# Side-chain replacements in an antibody Fv against a Kriegella aquimaris protein

The target is a predicted secreted protein from Kriegella aquimaris, possibly a single domain of it: MGTLYFLNVEYTEKDSGKTIVLETVPFEFAVKLDENSTTGYLWEIAALPDHIKLVKKDLVLPKSRMAGATNSRIFEFSVKEKVAGRLGLNNCRPWDNNDIVDSFVLDFAIN

The starting Fv has these heavy (HC) and light (LC) chains, each numbered sequentially: VH: DVQLQESGPSLVKPSQTLSLTCSVTGDSISKRTFSWIRKFPGNRLEYMGYVNNLGITYYNPSLKSRISITRDTSKNQYYLDLNSVTTEDTATYYCANNSRGYWGQGTLVTVSA VL: DIVLTQSPATLSVTPGNSVSLSCRASQSIEKALHWYQQKSHESPRLLIKAGEPDHSGIPSRFSGSGSGTDFTLSINSVETEDFGMYFCQQRKDNSLTFGGGTKLEIK

Predicted starting complex, target first:
């Protein structure tokens, strides 16, 4: 299995807090979040519901080298069974996961 | 401009439950980790526990059977309950996001008959 | 539990002199140590986060050093506003323990 292709499901910061009700499985999606590497804060998975699998974690550099440009952290997930629970990601220090500067959440629900 | 404000009783009788509220403005408690910390007479600080952005709690093992930390995200408040208090629980209680350097002013709670 | 031992318990200093405050951990905490200042009638103030000043408003006379088990807070040319309590806190595990504190007082 190579890189998963996510033509029509990519979540970003604006999607944080959404409730996702899965119509079908398998379901594949990406979460793409800004990450400022100069600050030392990194996106980490803080909560991962059962049956949701992390397929890939990548760092994508910005196309522009303008001052203040940030990287994008991409998490690719695969869900093989309908699931309820919270997917949580925290932007935190590697040595102190309670030093959180930002967060991202998706709430999965079974109808 | 994050501000934290403790509120609750200043006097509690032994064997009762100490209950405190932390009201947070300028930040969302659903986005950060918030803590309870107390300072005893004699200037000793004790980390009591936290509730994180996902609602997950950690309690200091020395308090584990007596402490409960809860929150109400709609009010942007989190709470401390400390059961079965004794005079040894007399302290100034702080709510804080201490990894980010935000502390409340503190509230003195005296446990006395 | 990770125990933090601060020494000395009290440090008397004439303003203008420099001092060093020690914090020793019972096991390696790498660089995961915070330093707090608490002046009389104030809440604790975060000074040093993992060896670095928390923000640009922290006076340059404060600096942190050390890793592993032995940590130092240095104050160059102590000013009268610096007197008070200083606490270290480990951030390595969830117990988040504090040291016993050092009282910095005028000689």
């Amino acid at each position: 299995m190579g890189t998963l292709y996510f033509l029509n499901v990519e979540y970003t910061e604006k999607d944080s807090g959404k409730t996702i009700v899965l119509e079908t499985v398998p379901f594949e999606f990406a979460v793409k979040l800004d990450e400022n590497s100069t600050t030392g804060y990194l996106w980490e998975i803080a909560a991962l519901p059962d049956h949701i699998k992390l397929v890939k974690k990548d760092l994508v550099l910005p196309k522009s080298r303008m001052a203040g440009a940030t990287n994008s952290r991409i998490f690719e997930f695969s869900v093989k069974e309908k699931v309820a629970g919270r997917l949580g990601l925290n932007n935190c220090r590697p040595w102190d996961n309670n030093d959180i500067v930002d967060s991202f959440v998706l709430d999965f629900a079974i109808n | 401009d994050v501000q934290l404000q403790e509120s609750g009783p200043s006097l509690v009788k032994p064997s009762q439950t100490l209950s405190l509220t932390c009201s947070v403005t300028g930040d969302s408690i659903s986005k950060r980790t918030f803590s309870w910390i107390r300072k005893f007479p004699g200037n000793r600080l004790e980390y009591m526990g936290y509730v994180n952005n996902l609602g997950i709690t950690y309690y200091n093992p020395s308090l584990k059977s007596r402490i409960s930390i809860t929150r109400d995200t709609s009010k942007n408040q989190y709470y401390l309950d400390l059961n079965s208090v004794t005079t040894e629980d007399t302290a100034t209680y702080y709510c804080a996001n201490n990894s980010r350097g935000y502390w409340g002013q503190g509230t003195l709670v005296t446990v006395s008959a | 539990d990770i125990v933090l031992t601060q020494s000395p318990a009290t440090l008397s200093v004439t303003p203008g002199n420099s001092v060093s405050l020690s914090c020793r951990a019972s096991q390696s905490i790498e660089k995961a140590l915070h330093w707090y200042q608490q002046k009389s009638h104030e809440s604790p103030r975060l000074l040093i986060k993992a060896g670095e000043p928390d923000h640009s408003g922290i006076p340059s006379r404060f600096s942190g050093s050390g890793s592993g088990t032995d940590f130092t807070l240095s104050i160059n040319s102590v000013e009268t506003e610096d007197f008070g309590m200083y606490f270290c806190q480990q951030r390595k595990d969830n117990s988040l323990t504090f040291g016993g504190g050092t009282k910095l007082e005028i000689k």

All structures and effects described here are computed predictions, and none has been measured experimentally.

## HC T to N at position 33, HC R to K at position 100, LC K to F at position 92

Binding to the target, given these replacements, is predicted to drop sharply. In the starting design, our first parent sequence, HC T33 in CDR-H1 hydrogen-bonds to and packs against target N98. HC R100 only grazes target I100 and V101, and LC K92 has no steady partner. The variant has no reliable pose, so we cannot single out a cause.

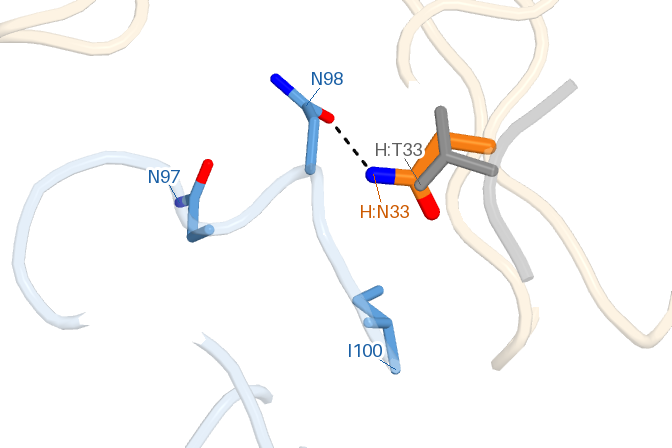
HC T to N at position 33 beside target N97, N98 and I100, with the old side chain gray, the new one orange and target residues blue. In every panel, a dashed line is a polar contact in that particular model; the text counts only contacts that most of the models share.

## LC R to K at position 91

With LC K91 installed, the binder is expected to prove far inferior. LC R91 in CDR-L3 packs against target D96 and forms a salt bridge with it. Lysine keeps the charge but lacks the flat guanidinium group, and the pose becomes uncertain. Conserving charge is apparently not enough here.

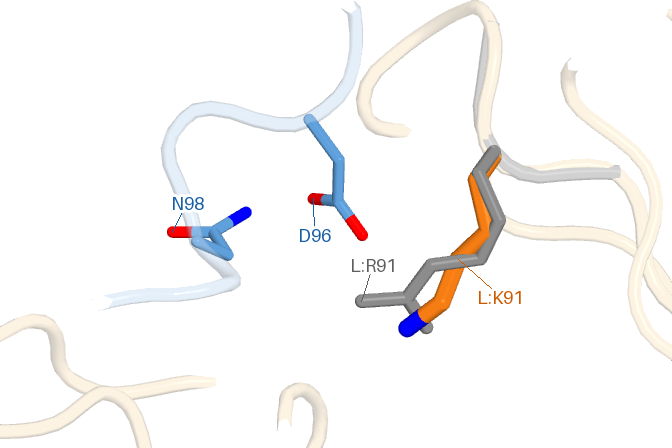
LC R to K at position 91, overlaid on the parent pose, with target D96 and N98.

## HC R to M at position 100, LC R to K at position 91

Carrying both replacements, the modelled complex appears much less stable than that of the parent sequence. Methionine removes a charge from the edge of CDR-H3, and no clear pose emerges. LC K91 does comparable harm alone, so we learn little about HC M100.

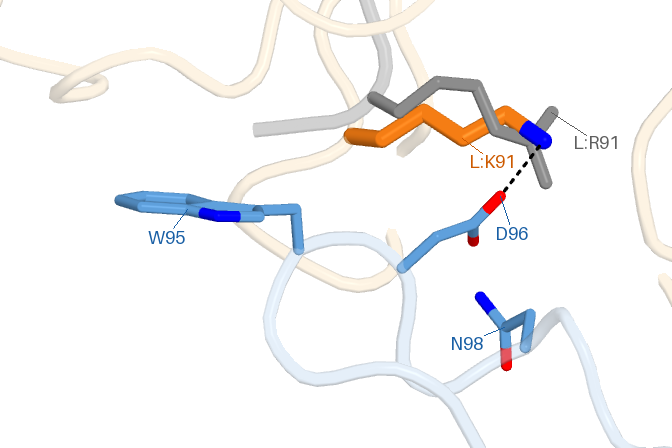
LC R to K at position 91, with target W95, D96 and N98.

## HC L to S at position 54, HC R to K at position 100

Predicted binding, given HC S54 and K100, falls steeply. HC L54 in CDR-H2 rests on A46 and G88, small residues in the target's strands. Serine offers little nonpolar surface to cover them, which may matter, but the pose is unresolved and HC K100 could also contribute.

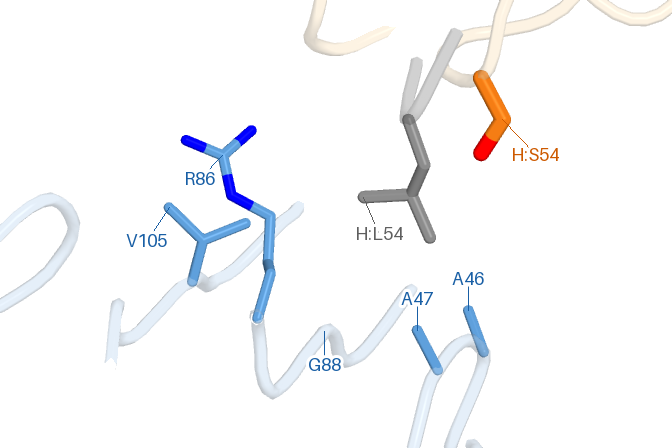
HC L to S at position 54, with target A46, A47, R86, G88 and V105.

## HC R to S at position 32, LC L to F at position 96

With this pair installed, the binder is predicted to be far weaker. HC R32 in CDR-H1 brushes target I100, V101 and D102, while LC L96 in CDR-L3 makes no lasting contact. Serine gives up reach and a charge near an acidic residue, but without a dependable pose, either replacement could be responsible.

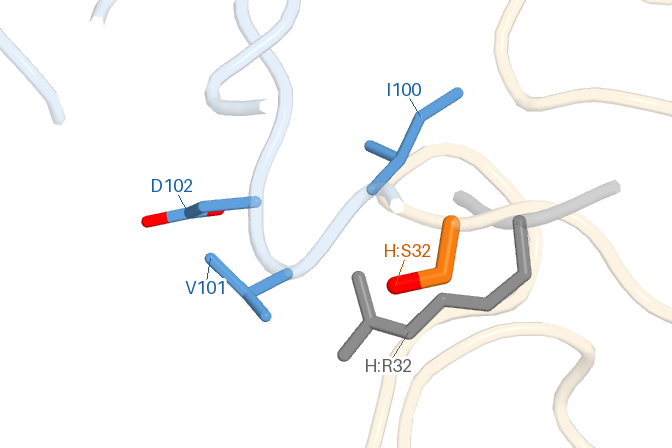
HC R to S at position 32, with target I100, V101 and D102.

## HC N to G at position 53, LC K to R at position 49

Carrying HC G53 and LC R49, the complex appears far less stable in the model. HC N53 hydrogen-bonds to target N90, and the framework residue LC K49 forms a salt bridge with target D99. Glycine removes the bonding amide, and arginine reshapes the charged group. The variant cannot be placed reliably, and the two effects remain entangled.

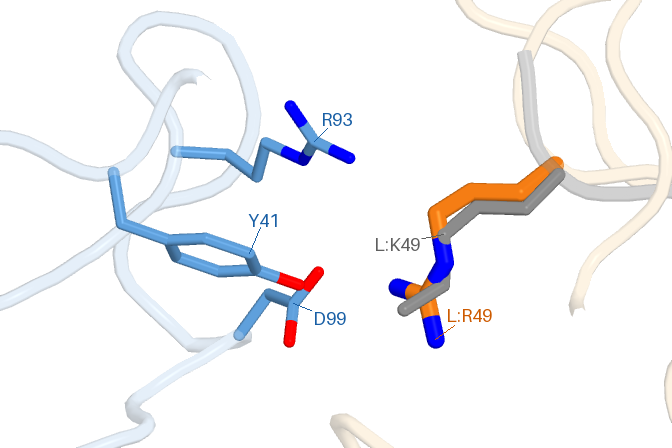
LC K to R at position 49, overlaid on the parent pose, with target Y41, R93 and D99.

## LC L to F at position 96

Computed binding, given LC F96 alone, drops heavily, and the pose is uncertain. LC L96 has no steady target contact to lose. This part of CDR-L3 usually lies against the heavy chain, so a bulkier ring may disturb how the chains fit together.

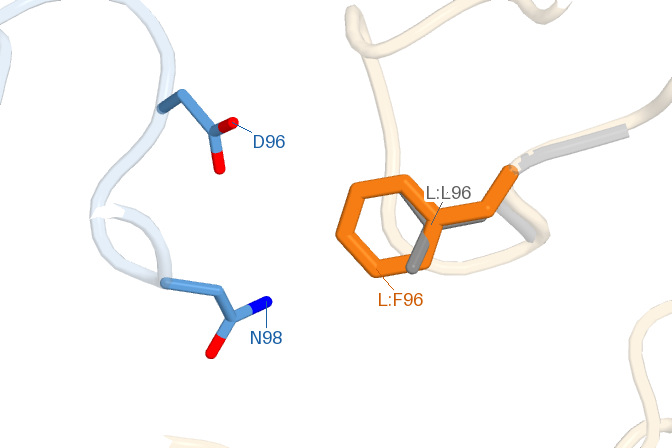
LC L to F at position 96, overlaid on the parent pose, with target D96 and N98.

## HC Y to V at position 50, HC N to H at position 52

With these CDR-H2 replacements installed, the binder is expected to be much poorer. HC Y50 packs against target N98, which HC N52 lightly touches. Trading one ring for a short branch and adding another nearby may spoil that fit, though no trustworthy pose confirms it.

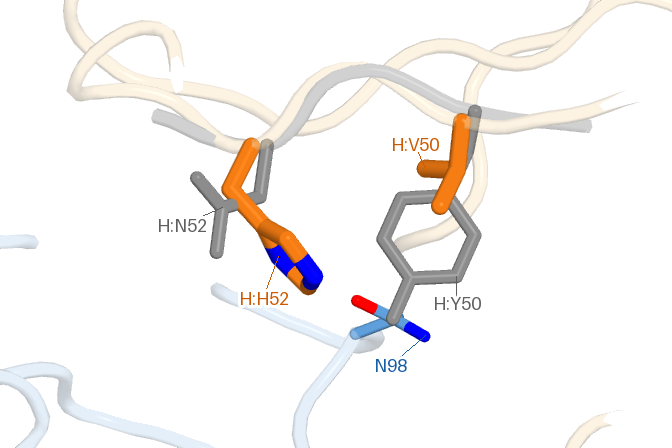
HC Y to V at position 50 and N to H at position 52, overlaid on the parent pose, with target N98.

## HC Y to I at position 50, HC L to F at position 54

Carrying HC I50 and F54, the modelled complex appears less stable than that of the parent sequence. HC F54 keeps the contacts with target A46 and G88 and extends to L89, N90 and V105, while HC N53 gains a hydrogen bond to target S103. HC I50, however, only skims target N98, where tyrosine packs closely. That loss may outweigh the broader coverage of the strands.

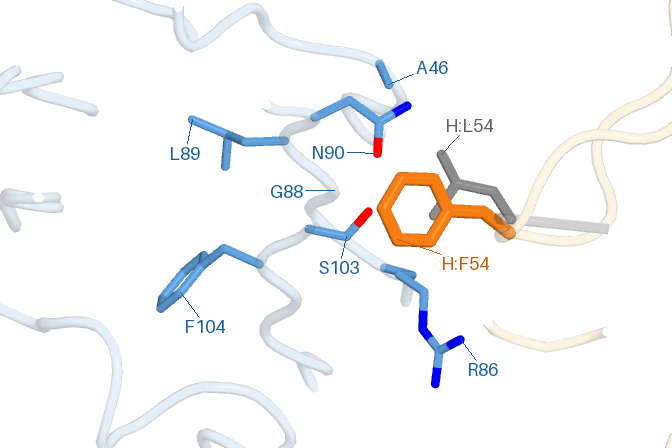
HC L to F at position 54, with target A46, R86, G88, L89, N90, S103 and F104.

## HC R to T at position 32, HC S to Y at position 99, HC R to E at position 100

Binding, given all three replacements, is predicted to fall sharply. HC S99 in CDR-H3 hydrogen-bonds to the backbone of target N98 and packs against target D99. Tyrosine may crowd this spot, while losing both arginines and adding glutamate is likely to suit the acidic loop poorly. No firm pose separates these possibilities.

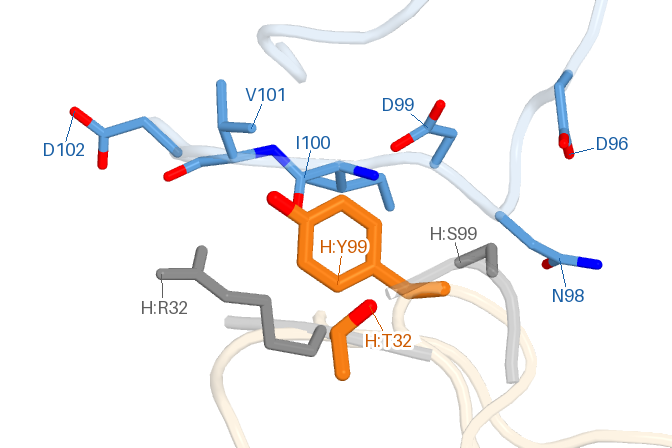
HC S to Y at position 99 and R to T at position 32, with target D96, N98, D99, I100, V101 and D102.

## HC K to S at position 31

With HC S31 installed, the binder is predicted to be far inferior and has no well-defined pose. HC K31 in CDR-H1 only grazes target I100, too little to explain the result. Its charge may help at a distance.

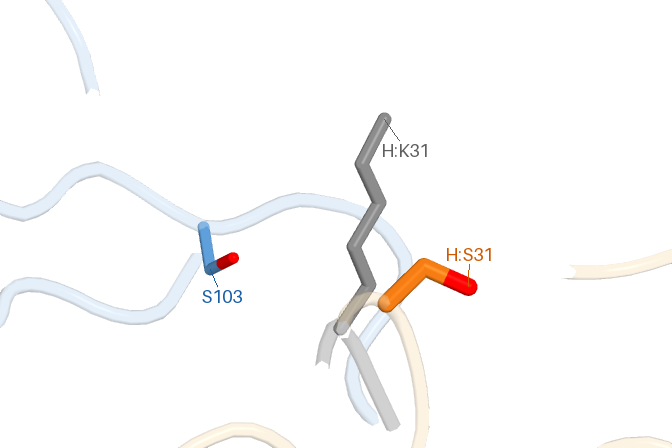
HC K to S at position 31, overlaid on the parent pose, with target S103.

## LC E to M at position 30

Carrying LC M30, the modelled complex appears more stable, and this variant becomes the parent sequence. Neither side chain at this CDR-L1 position touches the target steadily. Elsewhere, LC K49 gains a hydrogen bond to target Y41, and the backbone of LC A50 gains one to target W95. Removing a negative charge may let the LC settle closer to the acidic loop.

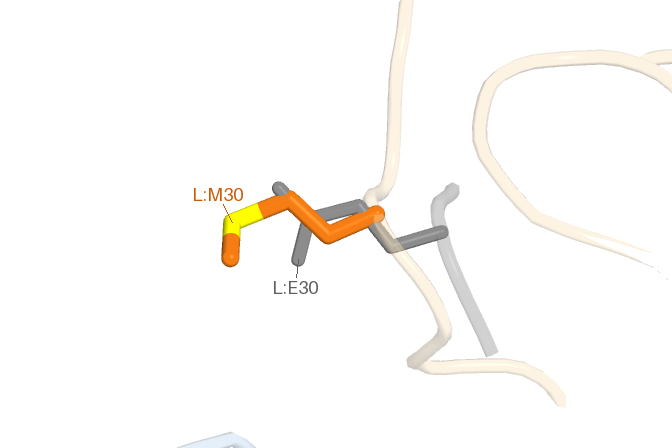
LC E to M at position 30, with no target residue near enough to draw.

## HC L to F at position 54, LC K to L at position 92

Predicted binding, given HC F54 and LC L92, drops far below that of the new parent sequence. HC F54 again spreads across the strands, here reaching target R86 too. LC L92 in CDR-L3 brushes target W95, where lysine has no steady contact, but the backbone hydrogen bond from LC A50 to that tryptophan disappears. A gain on one side may come with slippage on the other.

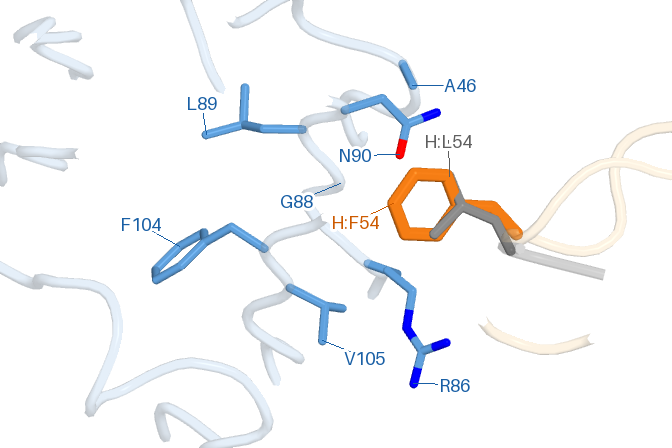
HC L to F at position 54, with target A46, R86, G88, L89, N90, F104 and V105.

## LC K to L at position 92

With only LC L92 installed, the binder is again expected to be much weaker, now with an uncertain pose. This replacement could therefore account for the previous result by itself. No steady contact explains the lysine's value, though its charge may complement the acidic loop.

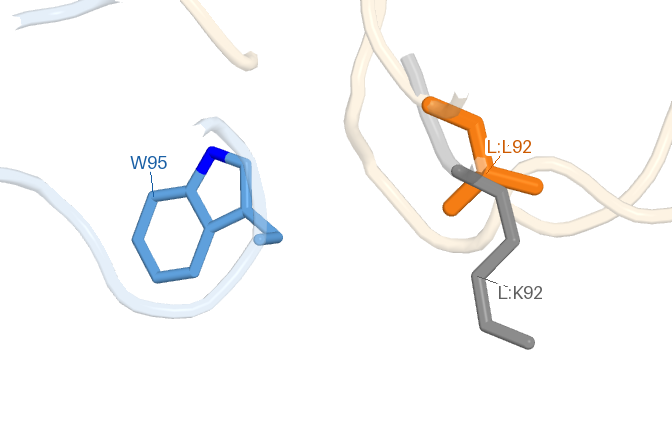
LC K to L at position 92, with target W95.

## HC T to N at position 33, HC L to F at position 54, LC A to G at position 32

Carrying these replacements, the modelled complex appears far more stable, and all three enter the parent sequence. HC N33 preserves threonine's hydrogen bond and packing with target N98. HC F54 covers target A46, A47, R86, G88, L89, N90 and V105. LC G32, like alanine, only brushes target W95.

The rest of CDR-H2 engages too: HC N52 hydrogen-bonds to the backbone of target A46, HC N53 bonds to target S103, and HC I56 packs on target A47. In exchange, HC N53 leaves target I100, and HC S99 loses its bond to target D96 and its packing on D99. The tighter fit against the strands plausibly helps, but HC N33 and F54 have each appeared in poorer variants, so the credit belongs to the combination.

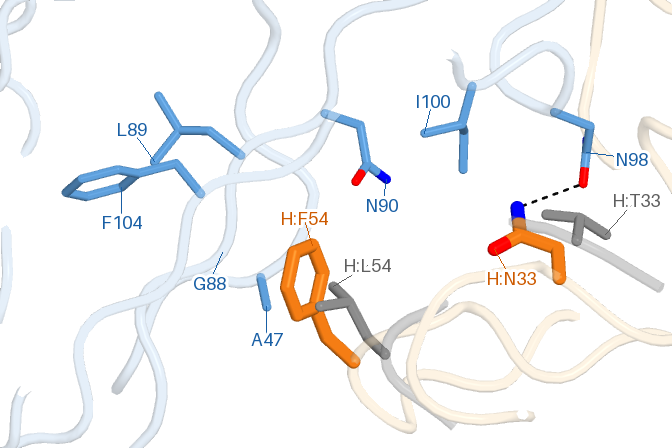
HC L to F at position 54 and T to N at position 33, with target A47, G88, L89, N90, N98, I100 and F104.

## HC I to V at position 56, LC R to V at position 91

Binding, given both valines, is predicted to rise, and both are carried forward. HC V56 still packs on target A47. LC V91 keeps the packing on target D96 without the salt bridge. HC S99 now packs against target N98, while HC Y50 no longer does. The salt bridge thus seems dispensable in this setting. Since lysine fares badly at LC position 91, shape may matter more than charge, although neither valine is tested alone.

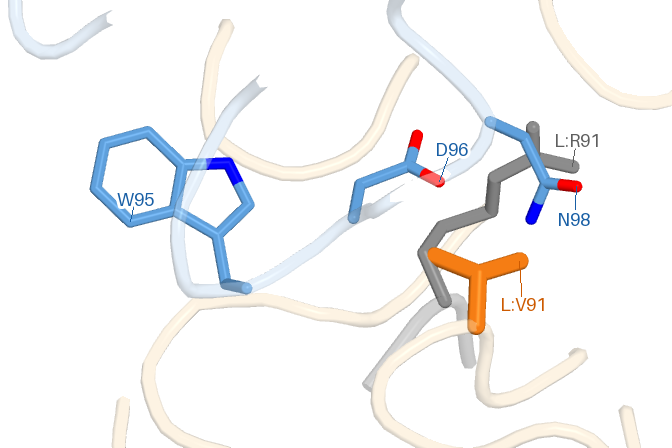
LC R to V at position 91, with target W95, D96 and N98.

## LC G to I at position 32

With LC I32 installed, the binder is expected to prove far inferior. Isoleucine packs against target W95, which glycine only skims. However, LC M30 loses the packing it has by now acquired on target P94, and HC R32 loses a hydrogen bond to the backbone of target I100. An unfavorable approach of HC R71 to target R86 also disappears, without rescuing the variant. The added bulk probably pushes the partners out of alignment.

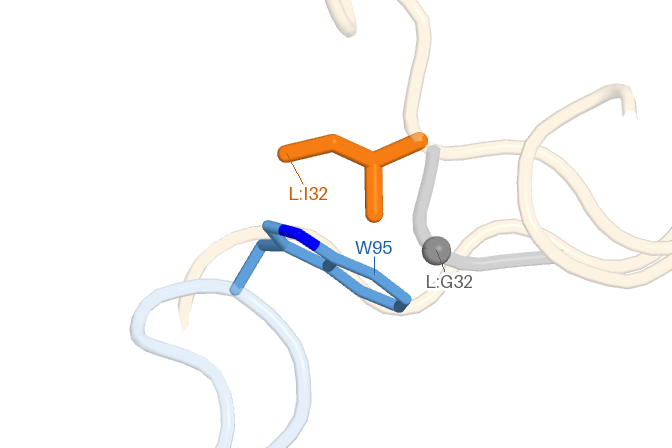
LC G to I at position 32, with target W95.

## The resulting design

The best design carries HC N33, F54 and V56 with LC M30, G32 and V91. It has a confidently modelled interface and is predicted to bind far better than the starting Fv.

Its sequence is: VH: DVQLQESGPSLVKPSQTLSLTCSVTGDSISKRNFSWIRKFPGNRLEYMGYVNNFGVTYYNPSLKSRISITRDTSKNQYYLDLNSVTTEDTATYYCANNSRGYWGQGTLVTVSA VL: DIVLTQSPATLSVTPGNSVSLSCRASQSIMKGLHWYQQKSHESPRLLIKAGEPDHSGIPSRFSGSGSGTDFTLSINSVETEDFGMYFCQQVKDNSLTFGGGTKLEIK

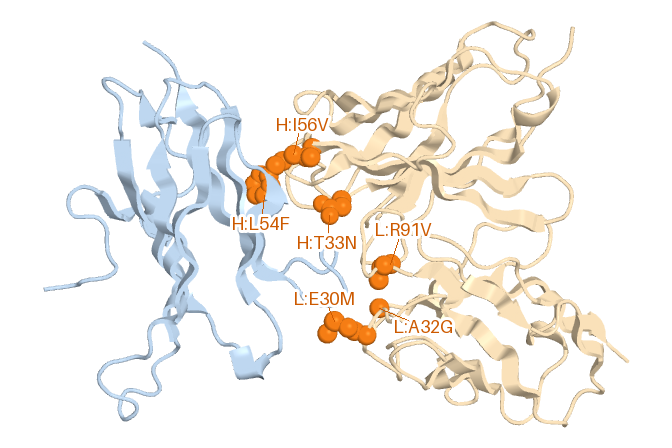
The whole final complex, with the target pale blue, the binder pale orange and side chains that differ from the start as orange spheres.

## What the predictions favor against this target

On the target's strands, the predictions favor a broad aromatic side chain at HC position 54, over the patch around A46 and G88, with a modest aliphatic one at HC position 56. Asparagines at HC positions 52 and 53 bond to the backbone of target A46 and to target N90 and S103.

Along the target's loop, they favor compact polar groups around N98, supplied by HC N33, N98 and S99, with HC R32 reaching the backbone of target I100. LC M30, K31 and K92 pack on target W95, and the backbone of LC A50 bonds to it. LC K49 pairs with target D99, while a compact valine at LC position 91 suffices against target D96.

The predictions argue against bulk at LC positions 32 and 96, glutamate at LC position 30 and lysine at LC position 91. They also favor keeping HC K31 and LC K92, where a neutral replacement alone is costly. More tentatively, they favor retaining HC Y50 and R100, which are only ever replaced alongside other residues.